# Designing a minibinder for CheW

The target is CheW from Aurantimonadaceae, a coupling protein in bacterial chemotaxis. Its site consists mostly of strands, bordered by loops and a little helix.

Target sequence: MLAQTFDTADLHEAAIEIIAFEIGGQQFCVRTTAVREIRGWSKSTPLPGSPHEVMGMMNLRGSIIPIVNMASKLGMAPSEPDARSAVIVAEVQSAVIGLLVDRVADILTVEAKVVQPTPEMRGSFTGGYVTGVLATAQGMICFLDLDRMFAGFTLDEEAA

Starting minibinder: QPPKDYIRFDKNGKIVDVSSGEFLADLLERILKKAKEGKKLSRSQLRLLALYFKKNPEYFYFQ

Modelled complex:
Amino acid sequence: MLAQTFDTADLHEAAIEIIAFEIGGQQFCVRTTAVREIRGWSKSTPLPGSPHEVMGMMNLRGSIIPIVNMASKLGMAPSEPDARSAVIVAEVQSAVIGLLVDRVADILTVEAKVVQPTPEMRGSFTGGYVTGVLATAQGMICFLDLDRMFAGFTLDEEAA
Amino acid sequence: QPPKDYIRFDKNGKIVDVSSGEFLADLLERILKKAKEGKKLSRSQLRLLALYFKKNPEYFYFQ
Repeated sequence: MLAQTFDTADLHEAAIEIIAFEIGGQQFCVRTTAVREIRGWSKSTPLPGSPHEVMGMMNLRGSIIPIVNMASKLGMAPSEPDARSAVIVAEVQSAVIGLLVDRVADILTVEAKVVQPTPEMRGSFTGGYVTGVLATAQGMICFLDLDRMFAGFTLDEEAA
Repeated sequence: QPPKDYIRFDKNGKIVDVSSGEFLADLLERILKKAKEGKKLSRSQLRLLALYFKKNPEYFYFQ
């Protein structure tokens, strides 16, 4: 009944398409409009001197893009990639970045109204990267803000 | 190196191509399990299945 409140900034977008994926047993999602493609993971060439979360590089139709271990980026225990691991090739601030995730969990269409704001507590699942949550019967799916997540990501970073 | 496994999207976020492979098989299994349990499939899930069956009719025939 109260689910008919459509007062978000996305009122003209009644449904949004998302990719749900798993990292460290937790579900996250991004909109498919941010995604160029999803690929199966294959071993990549490590880059000496890159940030530790960068697994290596991949060649995407002539462009060389970094592959970022999302578990590492989120401060979780790293997991070893396997045959079910996937690289989500996303456009972030005009850059193309490969996001290594444990599994692609689902591809969903959800109503924008069901996306709830991130809880205000800073001591929980925040890091500043989650902008909304979806509550499902199977648990919570956390909406990632890739622009915020990679805002400080530069190739010129110096060691601390 | 051409990937065996992919899902491609257009700039509007619509699935426009899929391949066959290991990560797709896992995703397809999850989607089909939802259907077997009587759960409603999303428009994106139906589109993914349609594109996959078009490319792989001999391995999965949903009659």

The binder's first strand pairs with the backbone of CheW's Arg36, Ile38 and Gly40, while two helices reach the target's Asp106 and Ile107. Each candidate modifies the incumbent, the best design so far, and is compared with it. Every structure and every gain, loss or tie is computed rather than measured.

## Asp5→His, Glu22→Leu, Ile31→His

Which way do these substitutions shift affinity? Downward, the prediction says. His5 keeps the backbone hydrogen bond to CheW's Gly40, Leu22 still only grazes target Ala83, and His31 adds a hydrogen bond to target Asp106. These contacts leave the decline unexplained.

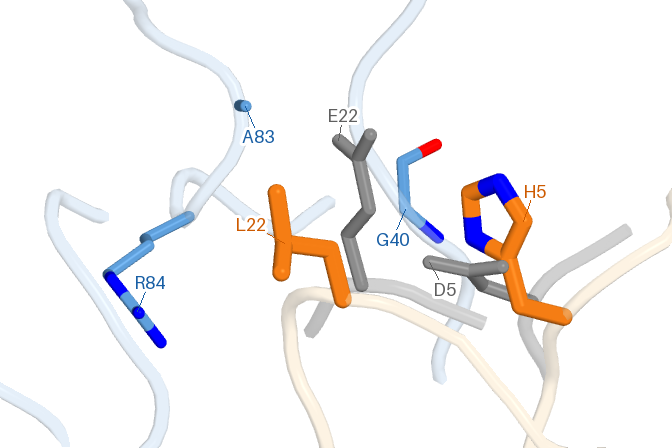
Asp5→His and Glu22→Leu near CheW's Gly40, Ala83 and Arg84, with old side chains gray, new ones orange and target residues blue. The close-ups each come from a single predicted structure, whose polar contacts are dashed; a bond that most other predictions lack is treated as absent in the text.

## Gly13→Tyr, Phe23→Val, Gln45→Leu

Does this trio affect binding at all? Yes, predicted binding weakens sharply, and no reliable pose emerges. Leucine cannot reproduce Gln45's hydrogen bond to CheW's Asp106, and tyrosine may distort the loop where Gly13 bonds to target Thr32.

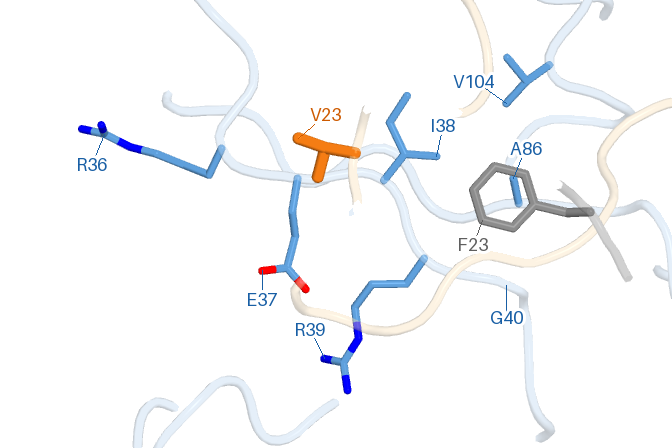
Phe23→Val, overlaid on the incumbent's pose, near CheW's Ile38, Arg39 and Val104.

## Ile7→Asp, Asp26→Glu, Arg43→Gln

How does this candidate rate? Most likely very harmful to binding, with its placement uncertain. Ile7 normally rests against CheW's Ile38, where a charged aspartate is plausibly costly. Asp26's salt bridge to target Arg84 may also suffer.

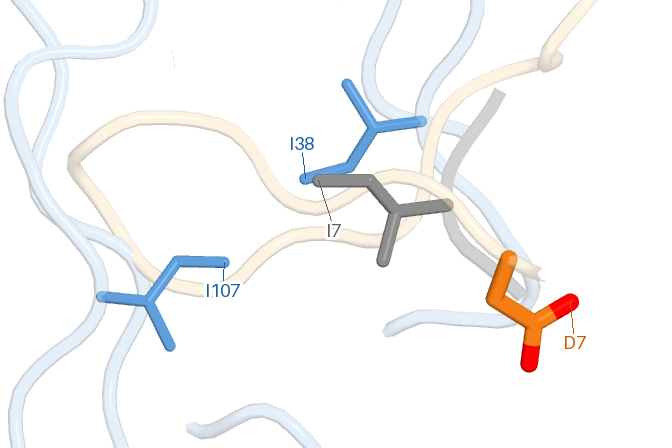
Ile7→Asp, overlaid on the incumbent's pose, near CheW's Ile38 and Ile107.

## Arg8→Glu, Phe23→Pro, Lys55→Asn

Is this a worse binder than the incumbent? Yes, it is predicted to be far worse, with no dependable pose. Glutamate cannot keep Arg8's salt bridge to CheW's Glu37, and proline, lacking a backbone hydrogen-bond donor, may disrupt the helix that holds Phe23 against the target.

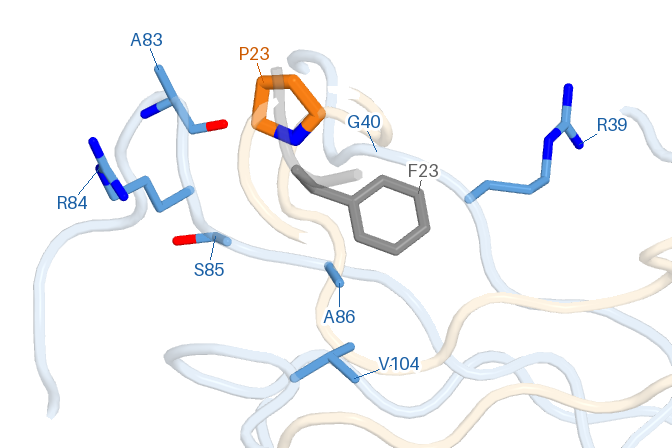
Phe23→Pro, overlaid on the incumbent's pose, near CheW's Gly40, Ala86 and Val104.

## Gln1→Arg, Arg8→Glu, Phe23→Val

Does affinity move up or down? Neither: predicted affinity is about the same, and the incumbent stays. Position 1 has no lasting contact, while position 8 switches its salt bridge from CheW's Glu37 to its Arg61. Val23 gives up target Ile38, Arg39 and Gly40, keeps Val104 and gains Ala86.

Glu8 and Val23 are thus tolerable together, which shifts suspicion toward their companions in the earlier losses.

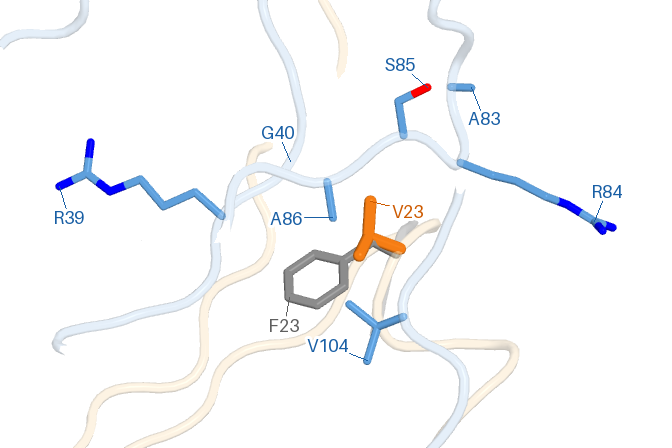
Phe23→Val near CheW's Gly40, Ala86 and Val104.

## Phe9→Glu, Phe23→Tyr, Lys34→His

Do these substitutions alter binding? Yes, modelled binding falls steeply and the pose is unresolved. Phe9 ordinarily nestles among CheW's Ile19, Val35 and Ile38, beside its Glu37, so glutamate probably meets both a greasy surface and a like charge. Lys34's salt bridge to target Asp106 is also at risk.

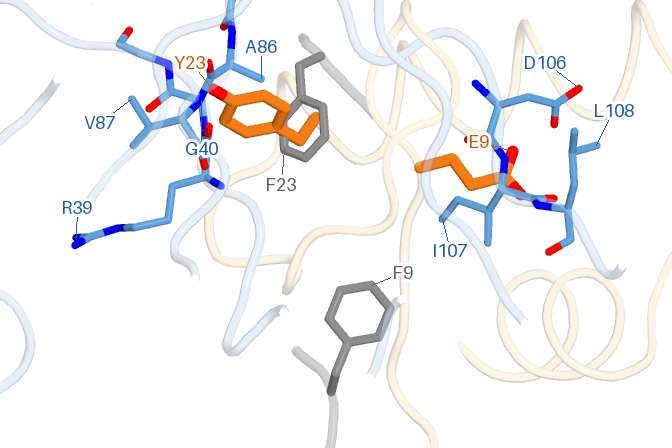
Phe9→Glu and Phe23→Tyr, overlaid on the incumbent's pose, with CheW's Arg39, Ala86 and Ile107.

## Gly13→Thr, Phe23→Tyr, Ser44→Val

What is the verdict here? A large predicted loss, without a trustworthy complex. Valine lacks the hydroxyl that links Ser44 to CheW's Glu17, and branched threonine may strain the Gly13 loop.

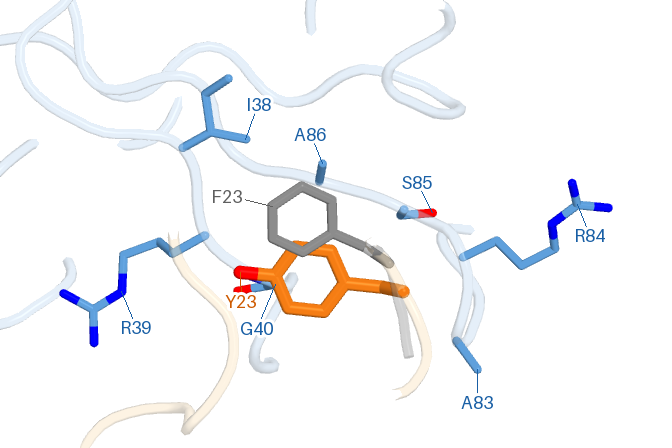
Phe23→Tyr near CheW's Ile38, Arg39 and Ala86.

## Phe9→Trp, Leu27→Arg, Gln45→Phe

Does this candidate trail the incumbent? Yes, by a wide predicted margin, and its pose is doubtful. Tryptophan may overfill Phe9's niche, arginine brings charge where Leu27 meets CheW's Ile107, and phenylalanine cannot supply Gln45's hydrogen bond.

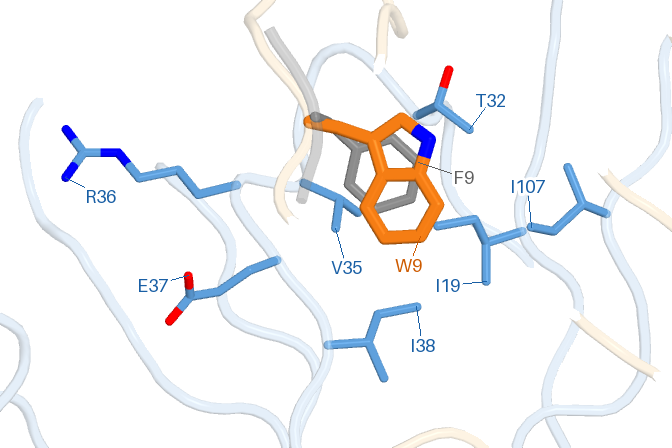
Phe9→Trp among CheW's Ile19, Val35 and Ile38.

## Lys11→Ser, Gly13→Trp, Arg43→Trp

Where does affinity go? Far down, according to the prediction, which cannot place the binder reliably. Lys11 and Arg43 only brush CheW in the incumbent, so the likelier problem is a bulky ring replacing Gly13 beside target Thr32.

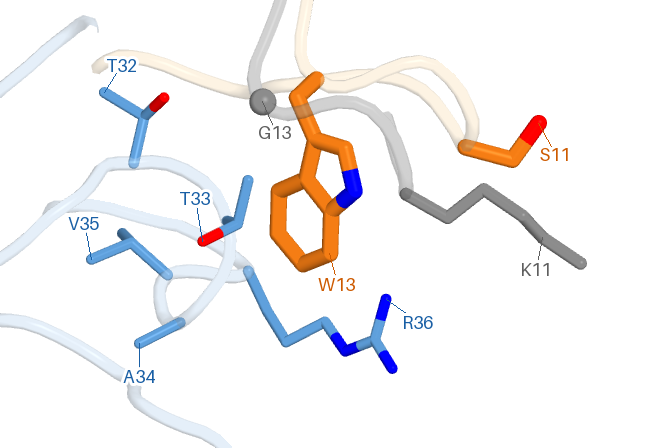
Gly13→Trp and Lys11→Ser near CheW's Thr32 and Thr33.

## Ile7→Asn, Ser42→His, Gln45→Tyr

Is there any effect on binding? Yes, it is expected to weaken greatly, with no clear pose. Asparagine puts a polar group against CheW's Ile38, while the two rings may upset hydrogen bonds from Ser42 to the target's Ile107 backbone and from Gln45 to its Asp106.

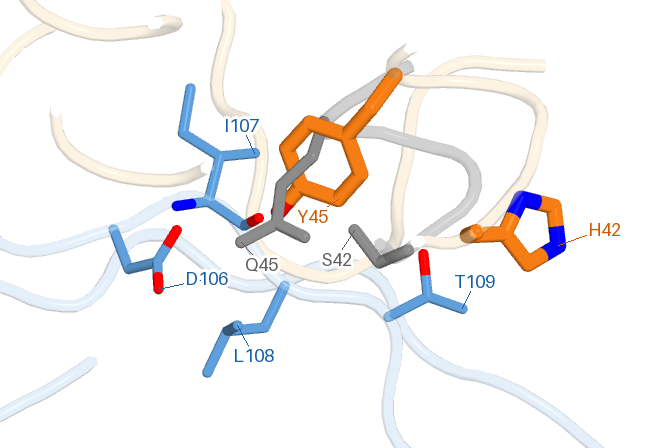
Ser42→His and Gln45→Tyr, overlaid on the incumbent's pose, near CheW's Asp106, Ile107 and Leu108.

## Arg8→Tyr, Phe23→Tyr, Ser44→Arg

Helpful, harmful or neutral? Strongly harmful in the prediction, with the complex uncertain. Arg8's salt bridge is forfeited, and Arg44 may crowd CheW's Ile107. Tyr23 again accompanies a large loss, though it is never tested alone.

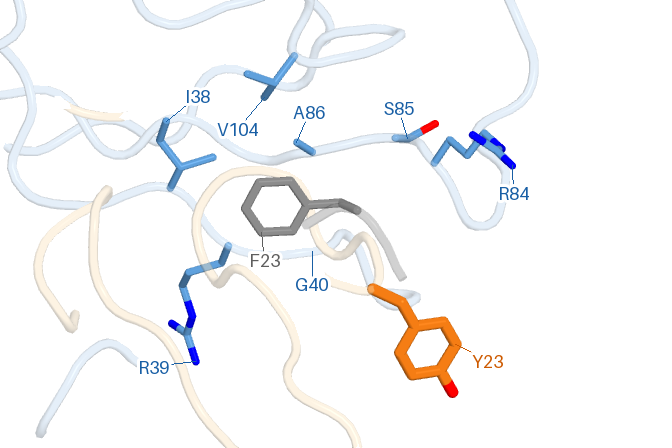
Phe23→Tyr, overlaid on the incumbent's pose, near CheW's Ile38, Gly40 and Val104.

## Tyr6→Met, Ile7→Met, Ser42→Leu

Is binding any worse after these substitutions? No, it is predicted to be about equal, so the incumbent remains. Position 6 still skims the target, and Met7 preserves both backbone pairing and packing with CheW's Ile38.

Leu42 keeps contact with target Leu108 but loses the hydrogen bond to the target's Ile107 backbone. Gln45 picks that up, perhaps compensating, although Phe9 and Leu27 shed some packing and Ser44 loses its bond to target Glu17.

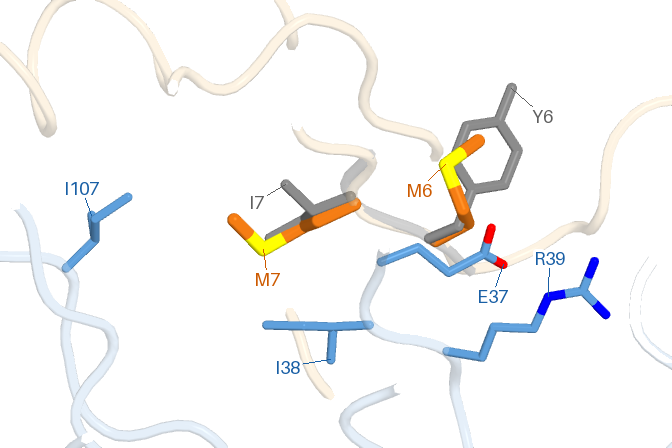
Ile7→Met and Tyr6→Met near CheW's Glu37, Ile38 and Arg39.

## Ile7→Val, Ile15→Gln, Asp26→Val

In which direction does affinity move? It likely drops, and the pose is unreliable. Val7 and Gln15 probably offer less hydrophobic cover to CheW's Ile38 and Ile107, respectively, and Val26 cannot form a salt bridge with target Arg84.

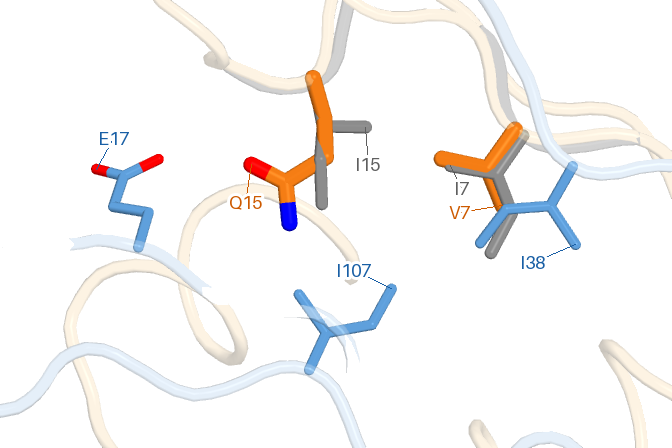
Ile7→Val and Ile15→Gln near CheW's Glu17, Ile38 and Ile107.

## Phe23→Met, Ser44→Ala, Leu51→Val

Does this combination make a difference? Yes, predicted binding strengthens greatly, and the candidate becomes the incumbent. Met23 retains phenylalanine's contacts with CheW's Ile38, Arg39, Gly40 and Val104 and adds its Ala86, perhaps because a flexible chain follows the surface better than a rigid ring.

Ala44 trades serine's hydrogen bond to target Glu17 for packing, stays against target Ile107, reaches its Leu108 and forms a backbone hydrogen bond to its Thr109. A small nonpolar residue may let the helix settle closer.

Elsewhere, Tyr6 now leans on target Arg39, Arg43 meets target Thr109, and Gln45 bonds to the target's Ile107 backbone. Position 51 stays outside the interface. No single substitution can claim the gain.

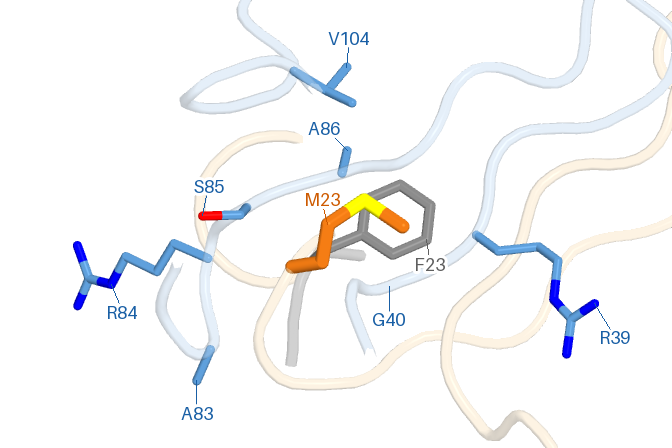
Phe23→Met near CheW's Arg39, Gly40, Ala86 and Val104.

## Lys4→Glu, Leu46→Lys, Phe62→Leu

How do these substitutions rate? Beneficial to predicted binding, so all three carry forward. None of these positions holds a steady contact before or after. Arg8 moves near the like charge of CheW's Arg39, Pro3 loses contact with that residue, and Gln45 loses its bond to the target backbone. The contacts do not account for the improvement.

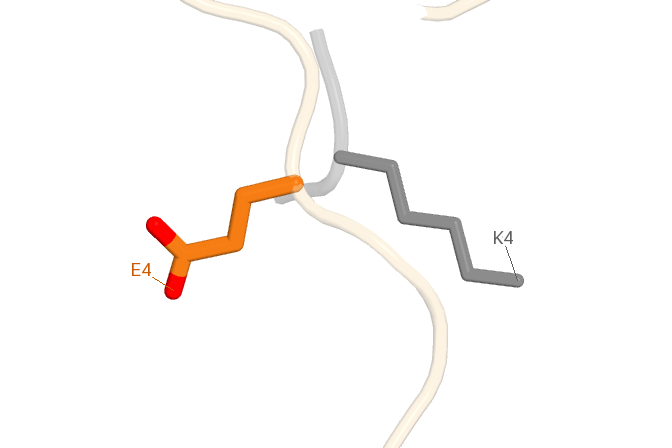
Lys4→Glu, with no CheW residue close enough to draw.

## Ile15→Tyr, Met23→His, Ile31→Val

Does this candidate bind less well than the incumbent? Yes, far less well in the prediction, with no convincing pose. Polar, rigid histidine may fit poorly where Met23 lies against CheW's Ile38 and Ala86, and Tyr15 may crowd target Ile107, which Ile31 only grazes.

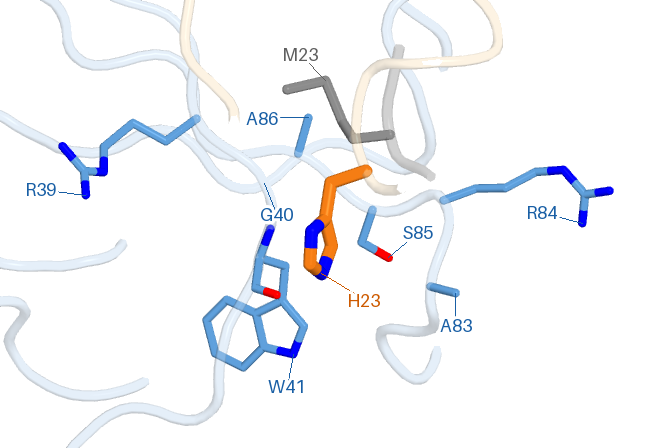
Met23→His near CheW's Arg39, Gly40 and Ala86.

## What CheW wants from a binder

The best design combines Phe23→Met, Ser44→Ala and Leu51→Val with Lys4→Glu, Leu46→Lys and Phe62→Leu. It is predicted to bind far better than the start, through a confidently modelled interface.

Final sequence: QPPEDYIRFDKNGKIVDVSSGEMLADLLERILKKAKEGKKLSRAQKRLLAVYFKKNPEYFYLQ

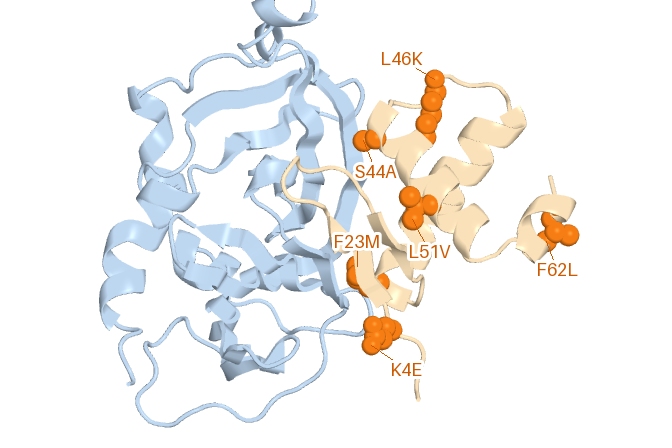
The final complex, with CheW pale blue, the binder pale orange and substituted side chains as orange spheres.

The predictions favor a binder strand paired through positions 5, 7 and 9 with CheW's Gly40, Ile38 and Arg36. Hydrophobic side chains support it: isoleucine or methionine at 7, phenylalanine at 9 and isoleucine at 15, with glycine at 13 in the loop. On the binder's helices, the preferred combination is flexible methionine at 23, small alanine at 44 against target Ile107 and Leu108, and glutamine at 45 bonding to target Asp106.

They disfavor polar residues at binder positions 7 and 15, charge or extra bulk at 9, larger residues at 13, proline, tyrosine or histidine at 23, valine or arginine at 44, and leucine or aromatics at 45. Because the substitutions come in groups, each of these preferences remains an inference.